# Fitting a minibinder to a DUF424 protein

How does a helical binder cover a surface that mixes greasy side chains with polar ones and exposed backbone? Burying hydrocarbon is favorable, but polar groups stripped of water need new partners. That is the problem at this site, built largely from strands, on a DUF424 domain-containing protein from Acidilobus.

Target sequence: MGSKLVYNIIRSESGTVLAVADAELLNRRFTREDGAVLEVNEEFFGDKVGDENDVLRHFDEADMIVLVGKRSVELAARLGLVAPGSEIVVGGVPYVQIFKSLMLG

Starting binder, 78 residues: MSLEEKVLNNPKLLEAFFIQMEFLFKTFKNVDLEDPDYYIPEQLAKTLFAEKGLETNSEEFKILFKKLIKMFIKRRKQ

Backbone model:
């Protein structure tokens, strides 16, 4: 159970976004020294609970993937999707945005 | 072609930047775009532009980034 992920598939006119977070981070907030707050809110991350395979089934349909947490980011990194230096770290928690294409092409 | 021309004449890249900033604000609070130290938005933009082979460690990039942020702010208020 500490290995579970939470995720949400957000479809809009701008495209499909897959939001993924480590389940234990849900509804937590992390603050950077400049005062910026990373909020792992239920509205954008907490729709579904699953394991890595559950999340991976949605990777192909997403135009953009937002990942929060070490396990979530490592999942995408194992697929070669995380560029070196692209992680933003807040309170020890990595955040990554991945564009699978330039959104609209 | 200048960095500015490469970005502003690439509507897909420009739209990707705006979407990137929009989703940043859905997850991050207290990010002040008028603060000269725009670490989080700047880091996201550097990653996006480097994927397209654009130079991101130059004064030209910093100037362009500030222009793009002003465009985003104006678009947000519409």
């Amino acid at each position: 159970m500490g290995s579970k992920l939470v995720y949400n598939i957000i479809r809009s006119e701008s495209g499909t976004v897959l939001a993924v977070a480590d389940a234990e981070l849900l509804n937590r907030r992390f603050t950077r020294e400049d005062g910026a707050v990373l909020e792992v809110n239920e509205e954008f991350f907490g729709d579904k609970v699953g394991d890595e395979n559950d999340v991976l089934r949605h990777f192909d349909e997403a135009d953009m993937i937002v990942l929060v947490g070490k396990r979530s980011v490592e999942l995408a990194a194992r697929l070669g999707l995380v560029a070196p230096g692209s992680e933003i770290v807040v309170g020890g928690v990595p955040y990554v945005q991945i564009f699978k294409s330039l959104m609209l092409g | 072609m200048s960095l500015e021309e490469k970005v502003l004449n690439n509507p897909k890249l420009l739209e990707a930047f705006f979407i990137q900033m929009e989703f940043l604000f859905k997850t991050f609070k207290n990010v002040d775009l008028e603060d000269p130290d725009y670490y989080i938005p700047e880091q996201l933009a550097k990653t996006l532009f480097a994927e397209k082979g654009l130079e991101t460690n130059s004064e030209e990039f910093k100037i362009l980034f500030k222009k793009l942020i002003k465009m985003f702010i104006k678009r947000r208020k519409q």

All structures here, and all verdicts on whether a replacement helps, hurts or leaves binding alone, are computed rather than measured. Each mutant is made from, and compared with, the best design so far, called the parent.

## E51N

What happens when helix 3 gives up a negative charge through E51N? Predicted affinity holds about level, and the parent stays. Binder Glu51 only grazes target Phe99, and asparagine only grazes target Met103, so little seems at stake.

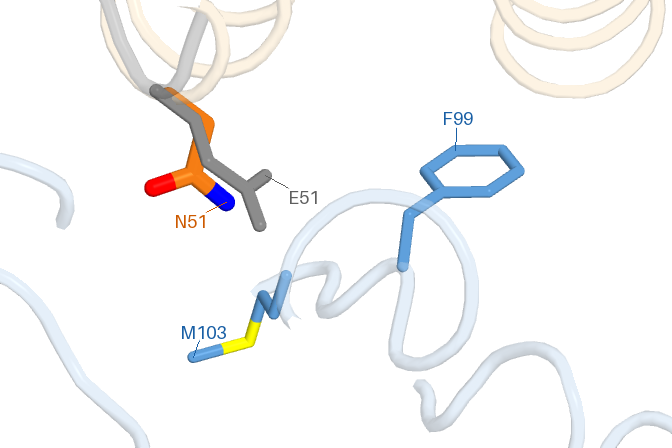
E51N, with the old side chain gray, the new one orange, and target Phe99 and Met103 blue. Here and below, any dashes link polar atoms that lie close in one sampled model; the text follows the consensus of the predictions, so the two can differ.

## I40V

Does trimming one carbon from helix 3 with I40V matter? Predicted affinity increases, and this mutant becomes the parent. Valine keeps isoleucine's contact with target Ile88 but lets go of Arg32, while binder Asn30 now meets target Gly35. A compact hydrophobic group may let the nearby loop settle closer.

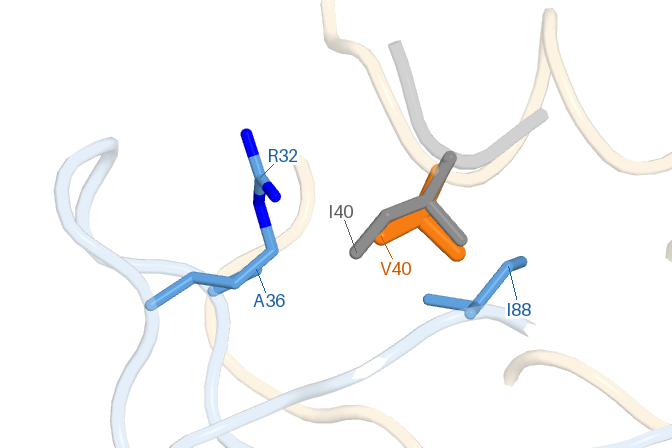
I40V with target Arg32, Ala36 and Ile88.

## V40M

What if V40M puts a long, flexible chain there? Predicted binding is weaker, so valine stays. Methionine reaches target Arg32 as well as Ile88, and binder Lys29 gains a salt bridge to target Glu39. However, binder Asn30 leaves target Gly35, and binder Lys26 loses its hydrogen bond to target Asn41. Extra length may unsettle these neighbors.

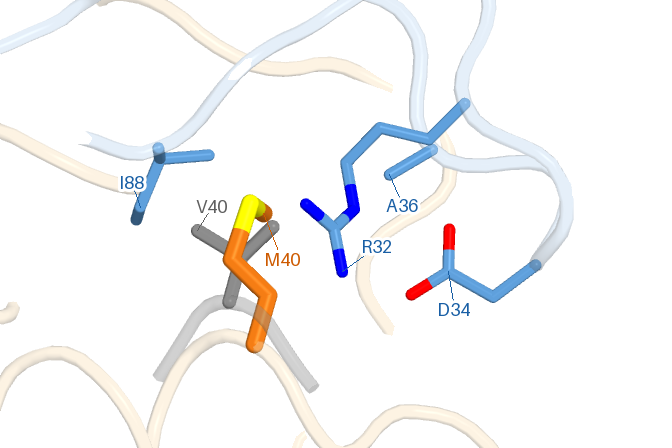
V40M with target Arg32, Asp34, Ala36 and Ile88.

## K29R

How does K29R, which keeps a positive charge in the binder's loop, compare? Predicted binding is essentially unchanged, and lysine remains. Arginine adds a salt bridge to target Glu39, but both residues make the same backbone-to-backbone hydrogen bond with target Val37, which may matter more.

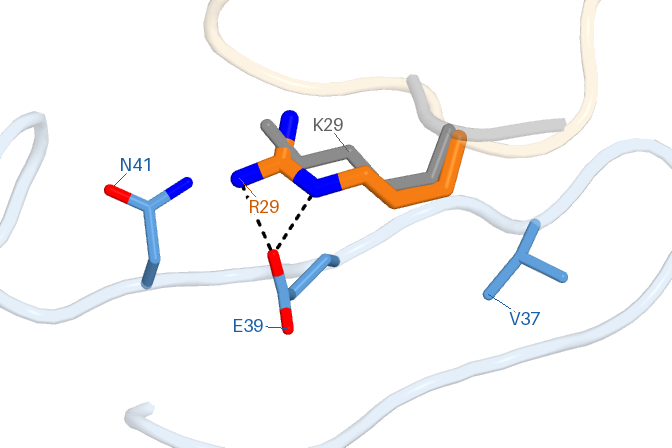
K29R with target Val37, Glu39 and Asn41.

## Q43G

What comes of removing a helix 3 side chain with Q43G? The result is a predicted loss. Binder Gln43 rests against target Ile88, whereas glycine merely brushes target Gly85 and Ser86. Binder Val40 and Thr47 lose their packing too. Glycine covers less surface and may also loosen the helix.

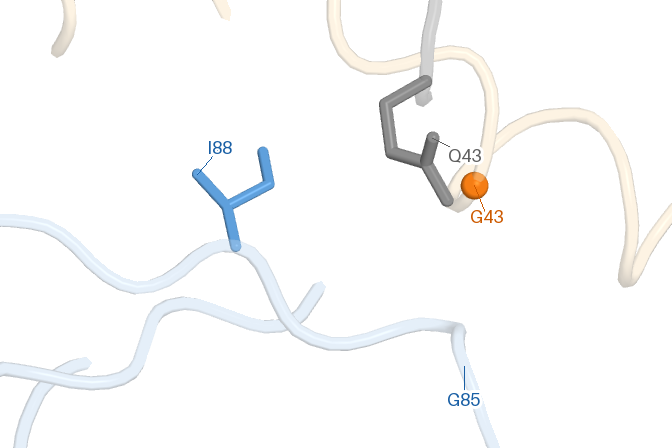
Q43G with target Gly85 and Ile88.

## L44Y

How does helix 3 respond to the aromatic ring of L44Y? Predicted affinity decreases sharply. Tyrosine keeps leucine's contacts with target Ile88, Tyr95 and Gln97, and adds hydrogen bonds to the target backbone, while binder Thr47 leaves target Ser86. Those bonds may not repay the cost of accommodating a bulky ring and its hydroxyl.

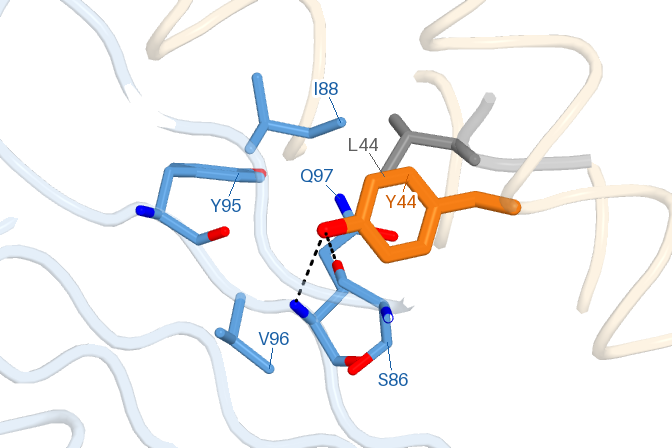
L44Y with target Ser86, Ile88, Tyr95 and Gln97.

## L33E and Q43S

What about pairing L33E in the loop with Q43S in helix 3? Predicted binding is much weaker. Serine loses glutamine's hold on target Ile88, while binder position 33 has no lasting target contact before or after. Glutamate could disturb the binder's own fold, but the two effects cannot be separated.

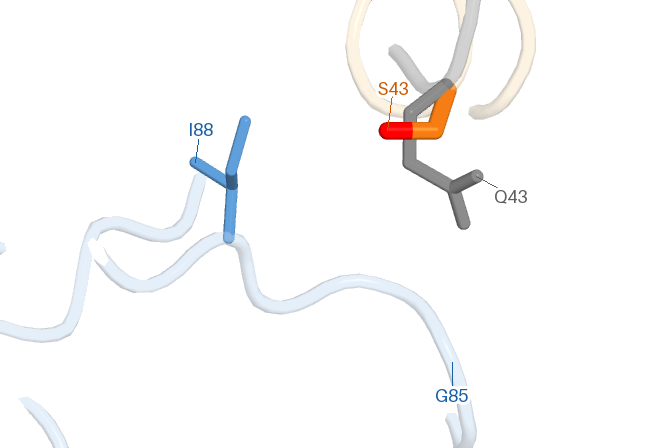
Q43S with target Gly85 and Ile88.

## Q20G

What does glycine do in helix 2, as Q20G? Predicted affinity stays about the same, and the parent is retained. The hydrogen bond to target Gln97 survives, as it uses the binder's backbone. Binder Leu44 loses some packing, though, and the contacts do not explain why this costs nothing evident.

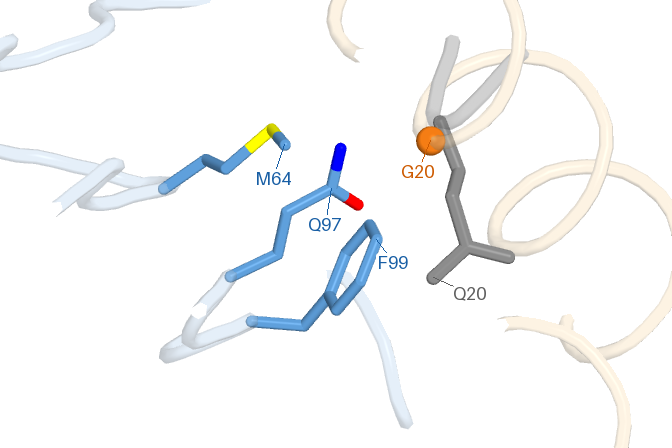
Q20G with target Met64, Gln97 and Phe99.

## F28I and L44I

How do two isoleucines fare, F28I in the loop and L44I in helix 3? Predicted affinity decreases. Binder position 28 keeps target Leu38 and Tyr95 but trades Val90 for Ile88. Binder Ile44 only skims target Gln97, abandoning leucine's packing. Shape seems to matter alongside hydrophobicity, though either replacement could be responsible.

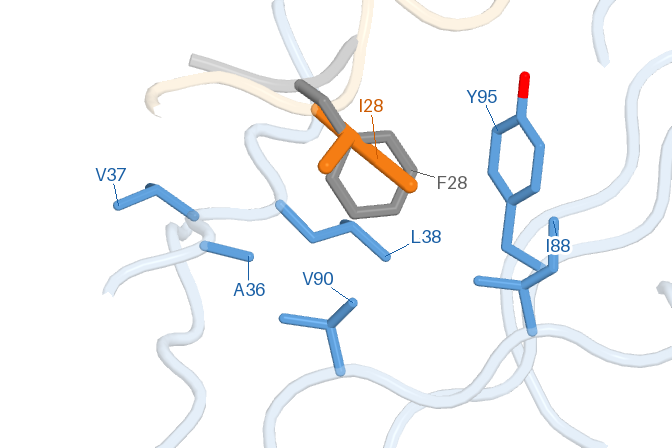
F28I with target Leu38, Ile88, Val90 and Tyr95.

## Q43K

Does adding a charge to helix 3 through Q43K change things? There is no clear predicted gain or loss, so glutamine stays. Lysine still lies against target Ile88, adds Ser86, and hydrogen-bonds to the target's Gly85 backbone. Set beside glycine and serine, this suggests that reach matters more here than the end group.

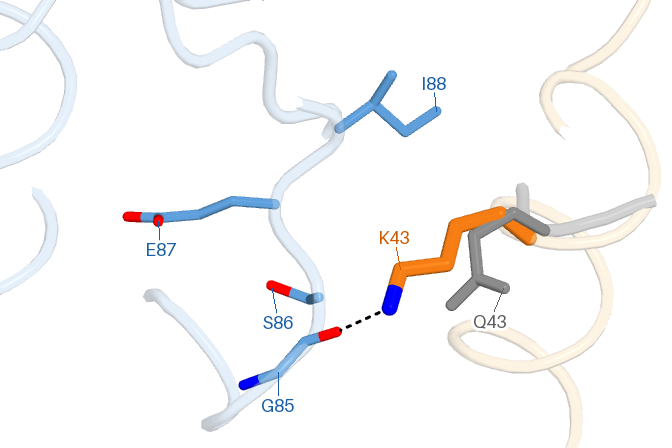
Q43K with target Gly85, Ser86 and Ile88.

## A16V and V40S

What follows when A16V adds bulk to helix 2 and V40S adds polarity to helix 3? The predicted loss is large. Binder Ala16 touches target Phe99 and binder Val40 touches target Ile88, but neither successor holds a stable contact. Losing either hydrophobic patch could contribute.

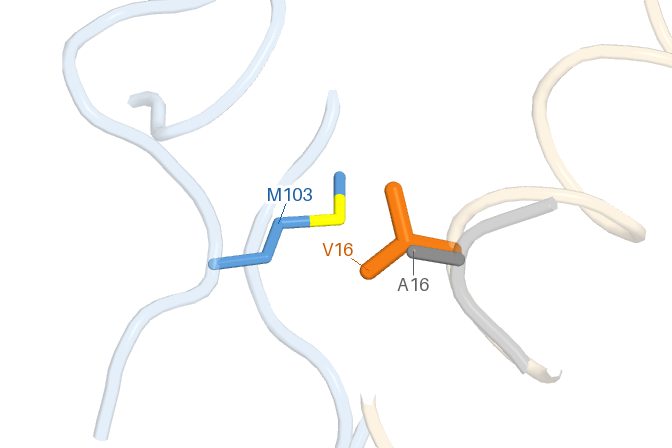
A16V near target Met103, with the old binder laid onto the new pose.

## L44K

How does L44K, a charged replacement in helix 3, turn out? Predicted binding is far weaker. Lysine retains target Ile88 and Gln97 and bonds to the Ser86 backbone, but loses target Tyr95. As with tyrosine, a new hydrogen bond seems poor compensation for bringing a polar group into leucine's place.

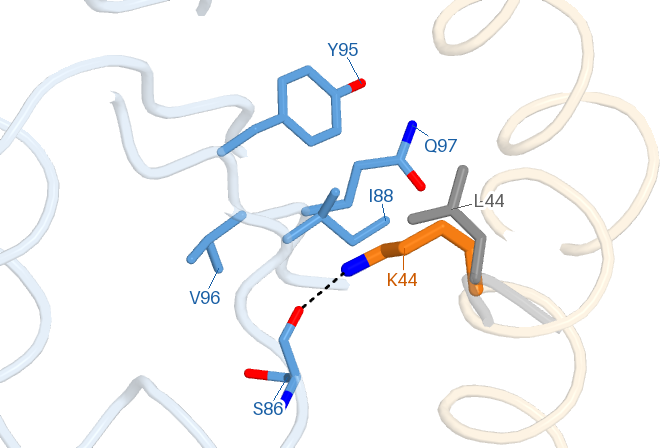
L44K with target Ser86, Ile88, Tyr95 and Gln97.

## Y39R and L44K

And if Y39R joins L44K on the same helix? Predicted affinity decreases steeply. In the parent, binder Tyr39 leans on target Arg32, so arginine might bring like charges together. The mutant cannot be placed reliably, however, and L44K alone already brings a large predicted loss.

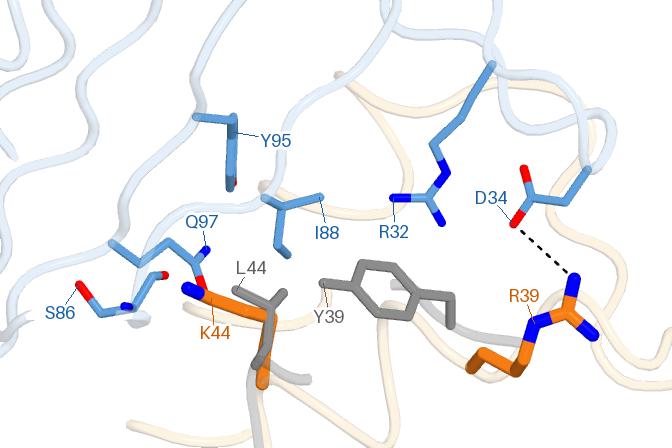
Y39R and L44K with target Arg32, Ile88, Tyr95 and Gln97.

## Q20H and L44I

What results from Q20H in helix 2 together with L44I in helix 3? This pair gives a large predicted loss. Both original residues meet target Gln97, but the mutant's position is too uncertain to read new contacts or assign a cause.

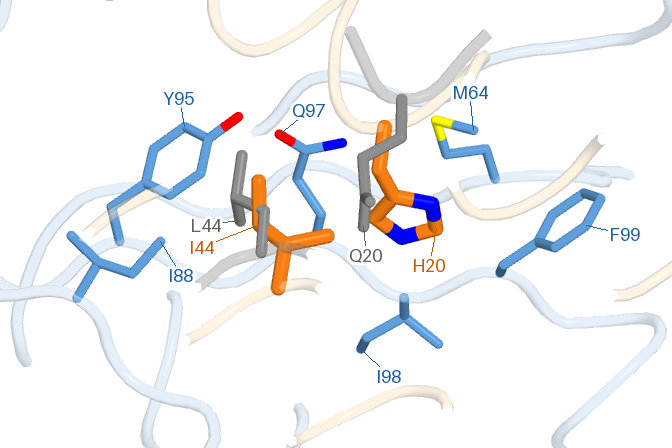
Q20H and L44I with target Met64, Ile88, Tyr95, Gln97 and Phe99.

## L24M and Y38Q

What do L24M in helix 2 and Y38Q in the loop do together? Predicted binding is stronger, and both pass into the parent. Methionine, like leucine, hardly reaches target Tyr95 and Gln97, and glutamine touches target Asp34 less than tyrosine does. Meanwhile, binder Tyr39 gains a backbone hydrogen bond to target Asp34 and contact with Ile88. The benefit may be indirect, and neither replacement can claim it alone.

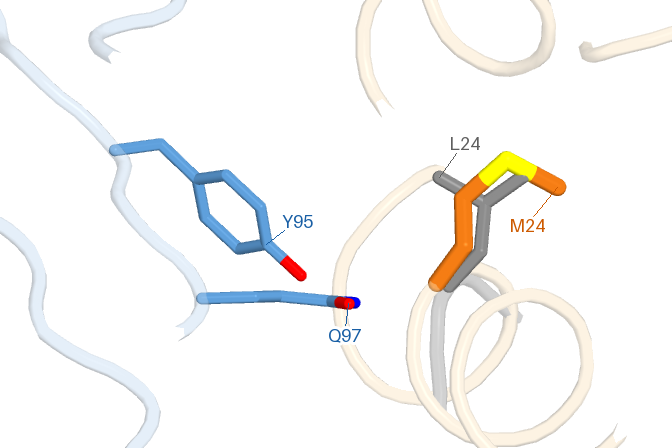
L24M with target Tyr95 and Gln97.

## K26A and L44A

What happens with an alanine in each interface helix, K26A and L44A? Predicted affinity decreases greatly. Binder Ala26 keeps the backbone bond to target Asn41 but loses Phe44, and binder Ala44 scarcely reaches leucine's partners, target Ile88 and Gln97. Binder Tyr39 also loses its new contacts. Both truncations plausibly leave surface uncovered.

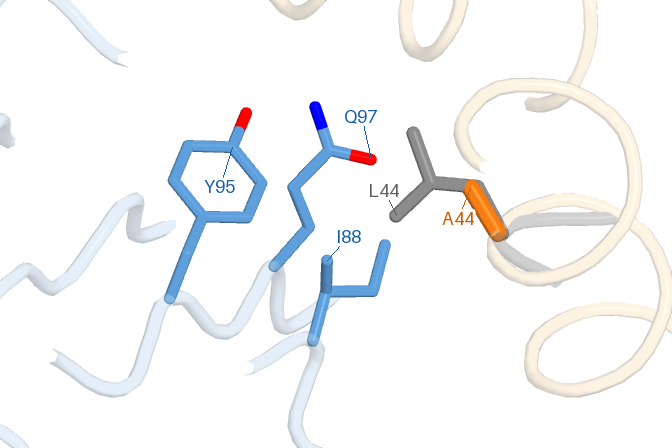
L44A with target Ile88, Tyr95 and Gln97.

## F23K and F28L

What if two rings are replaced, by F23K in helix 2 and F28L in the loop? Predicted binding is much weaker. Lysine keeps target Met64 but exchanges Val17 and Phe44 for a hydrogen bond to Ser14. Leucine loses target Val37 and Val90 while gaining Ile88. The binder shifts, breaking its Gln20 bond to target Gln97. A charge in a greasy patch is a plausible cause, though not an isolated one.

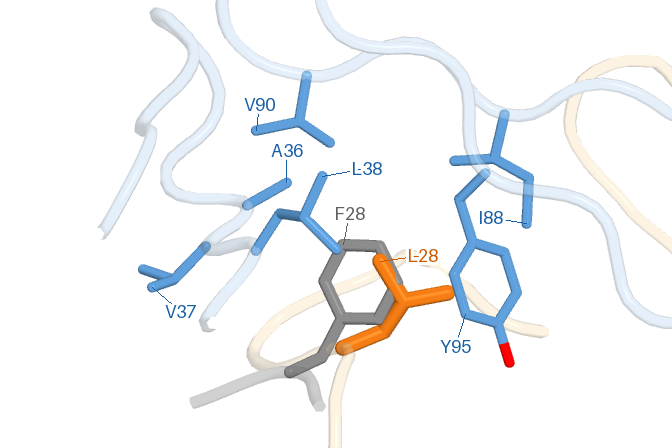
F28L with target Val37, Leu38, Ile88, Val90 and Tyr95.

## F23W

How does the larger ring of F23W fare in helix 2? It brings a predicted loss. Tryptophan keeps phenylalanine's partners, target Val17, Phe44 and Met64, and adds Ile10. The contacts alone do not explain this, but the ring may be too bulky to sit comfortably.

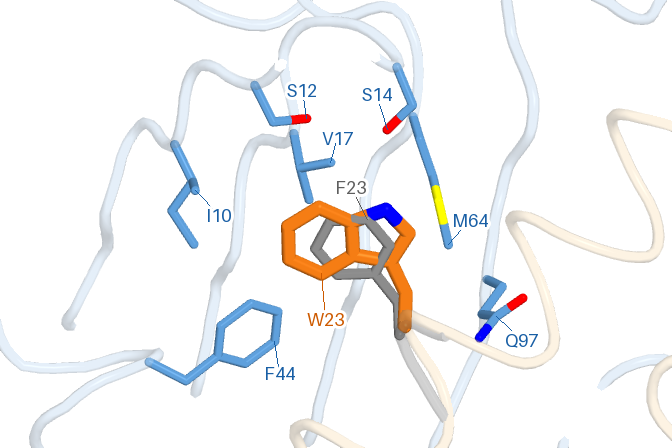
F23W with target Ile10, Val17, Phe44 and Met64.

## F23L

And the smaller, branched chain of F23L? Predicted affinity increases, and the replacement is kept. Leucine holds target Val17, Phe44 and Met64 and adds Val66, while binder Ile19 gains target Met64. Given tryptophan's result, a snug nonpolar fit appears to count for more than size.

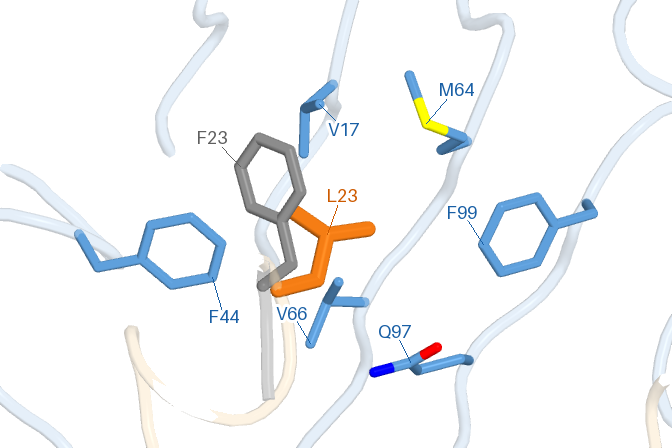
F23L with target Val17, Phe44, Met64 and Val66.

## What this target wants

The best design carries F23L, L24M, Y38Q and I40V. Its predicted binding is far stronger than the starting binder's, and its interface is modelled with confidence.

Final sequence: MSLEEKVLNNPKLLEAFFIQMELMFKTFKNVDLEDPDQYVPEQLAKTLFAEKGLETNSEEFKILFKKLIKMFIKRRKQ

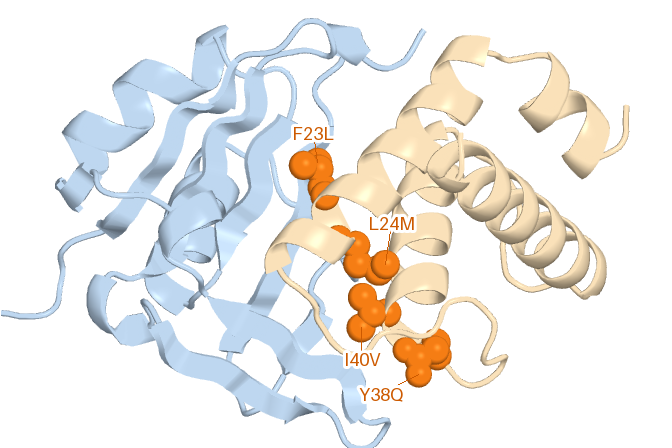
The final complex, with the target pale blue, the binder pale orange, and side chains that differ from the start as orange spheres.

On binder helix 2, the predictions favor a medium-sized hydrophobic residue at position 23, leucine over either aromatic tried, facing target Val17, Phe44, Met64 and Val66. Binder Ala16 and Ile19 cover target Phe99. Binder positions 20, 26, 27 and 29 supply backbone hydrogen bonds, and Phe28 in the loop spans target Val37, Leu38, Val90 and Tyr95, although its replacements are tested only in pairs. Binder Met24 and Gln38 are likewise supported only together.

On binder helix 3, the predictions favor compact valine at 40, a long side chain such as glutamine or lysine at 43, and leucine at 44, all gathered around target Ile88. They argue against extra bulk at 23 or 40, against stripping the side chain from 43, and especially against tyrosine or lysine at 44, even when these offer new hydrogen bonds.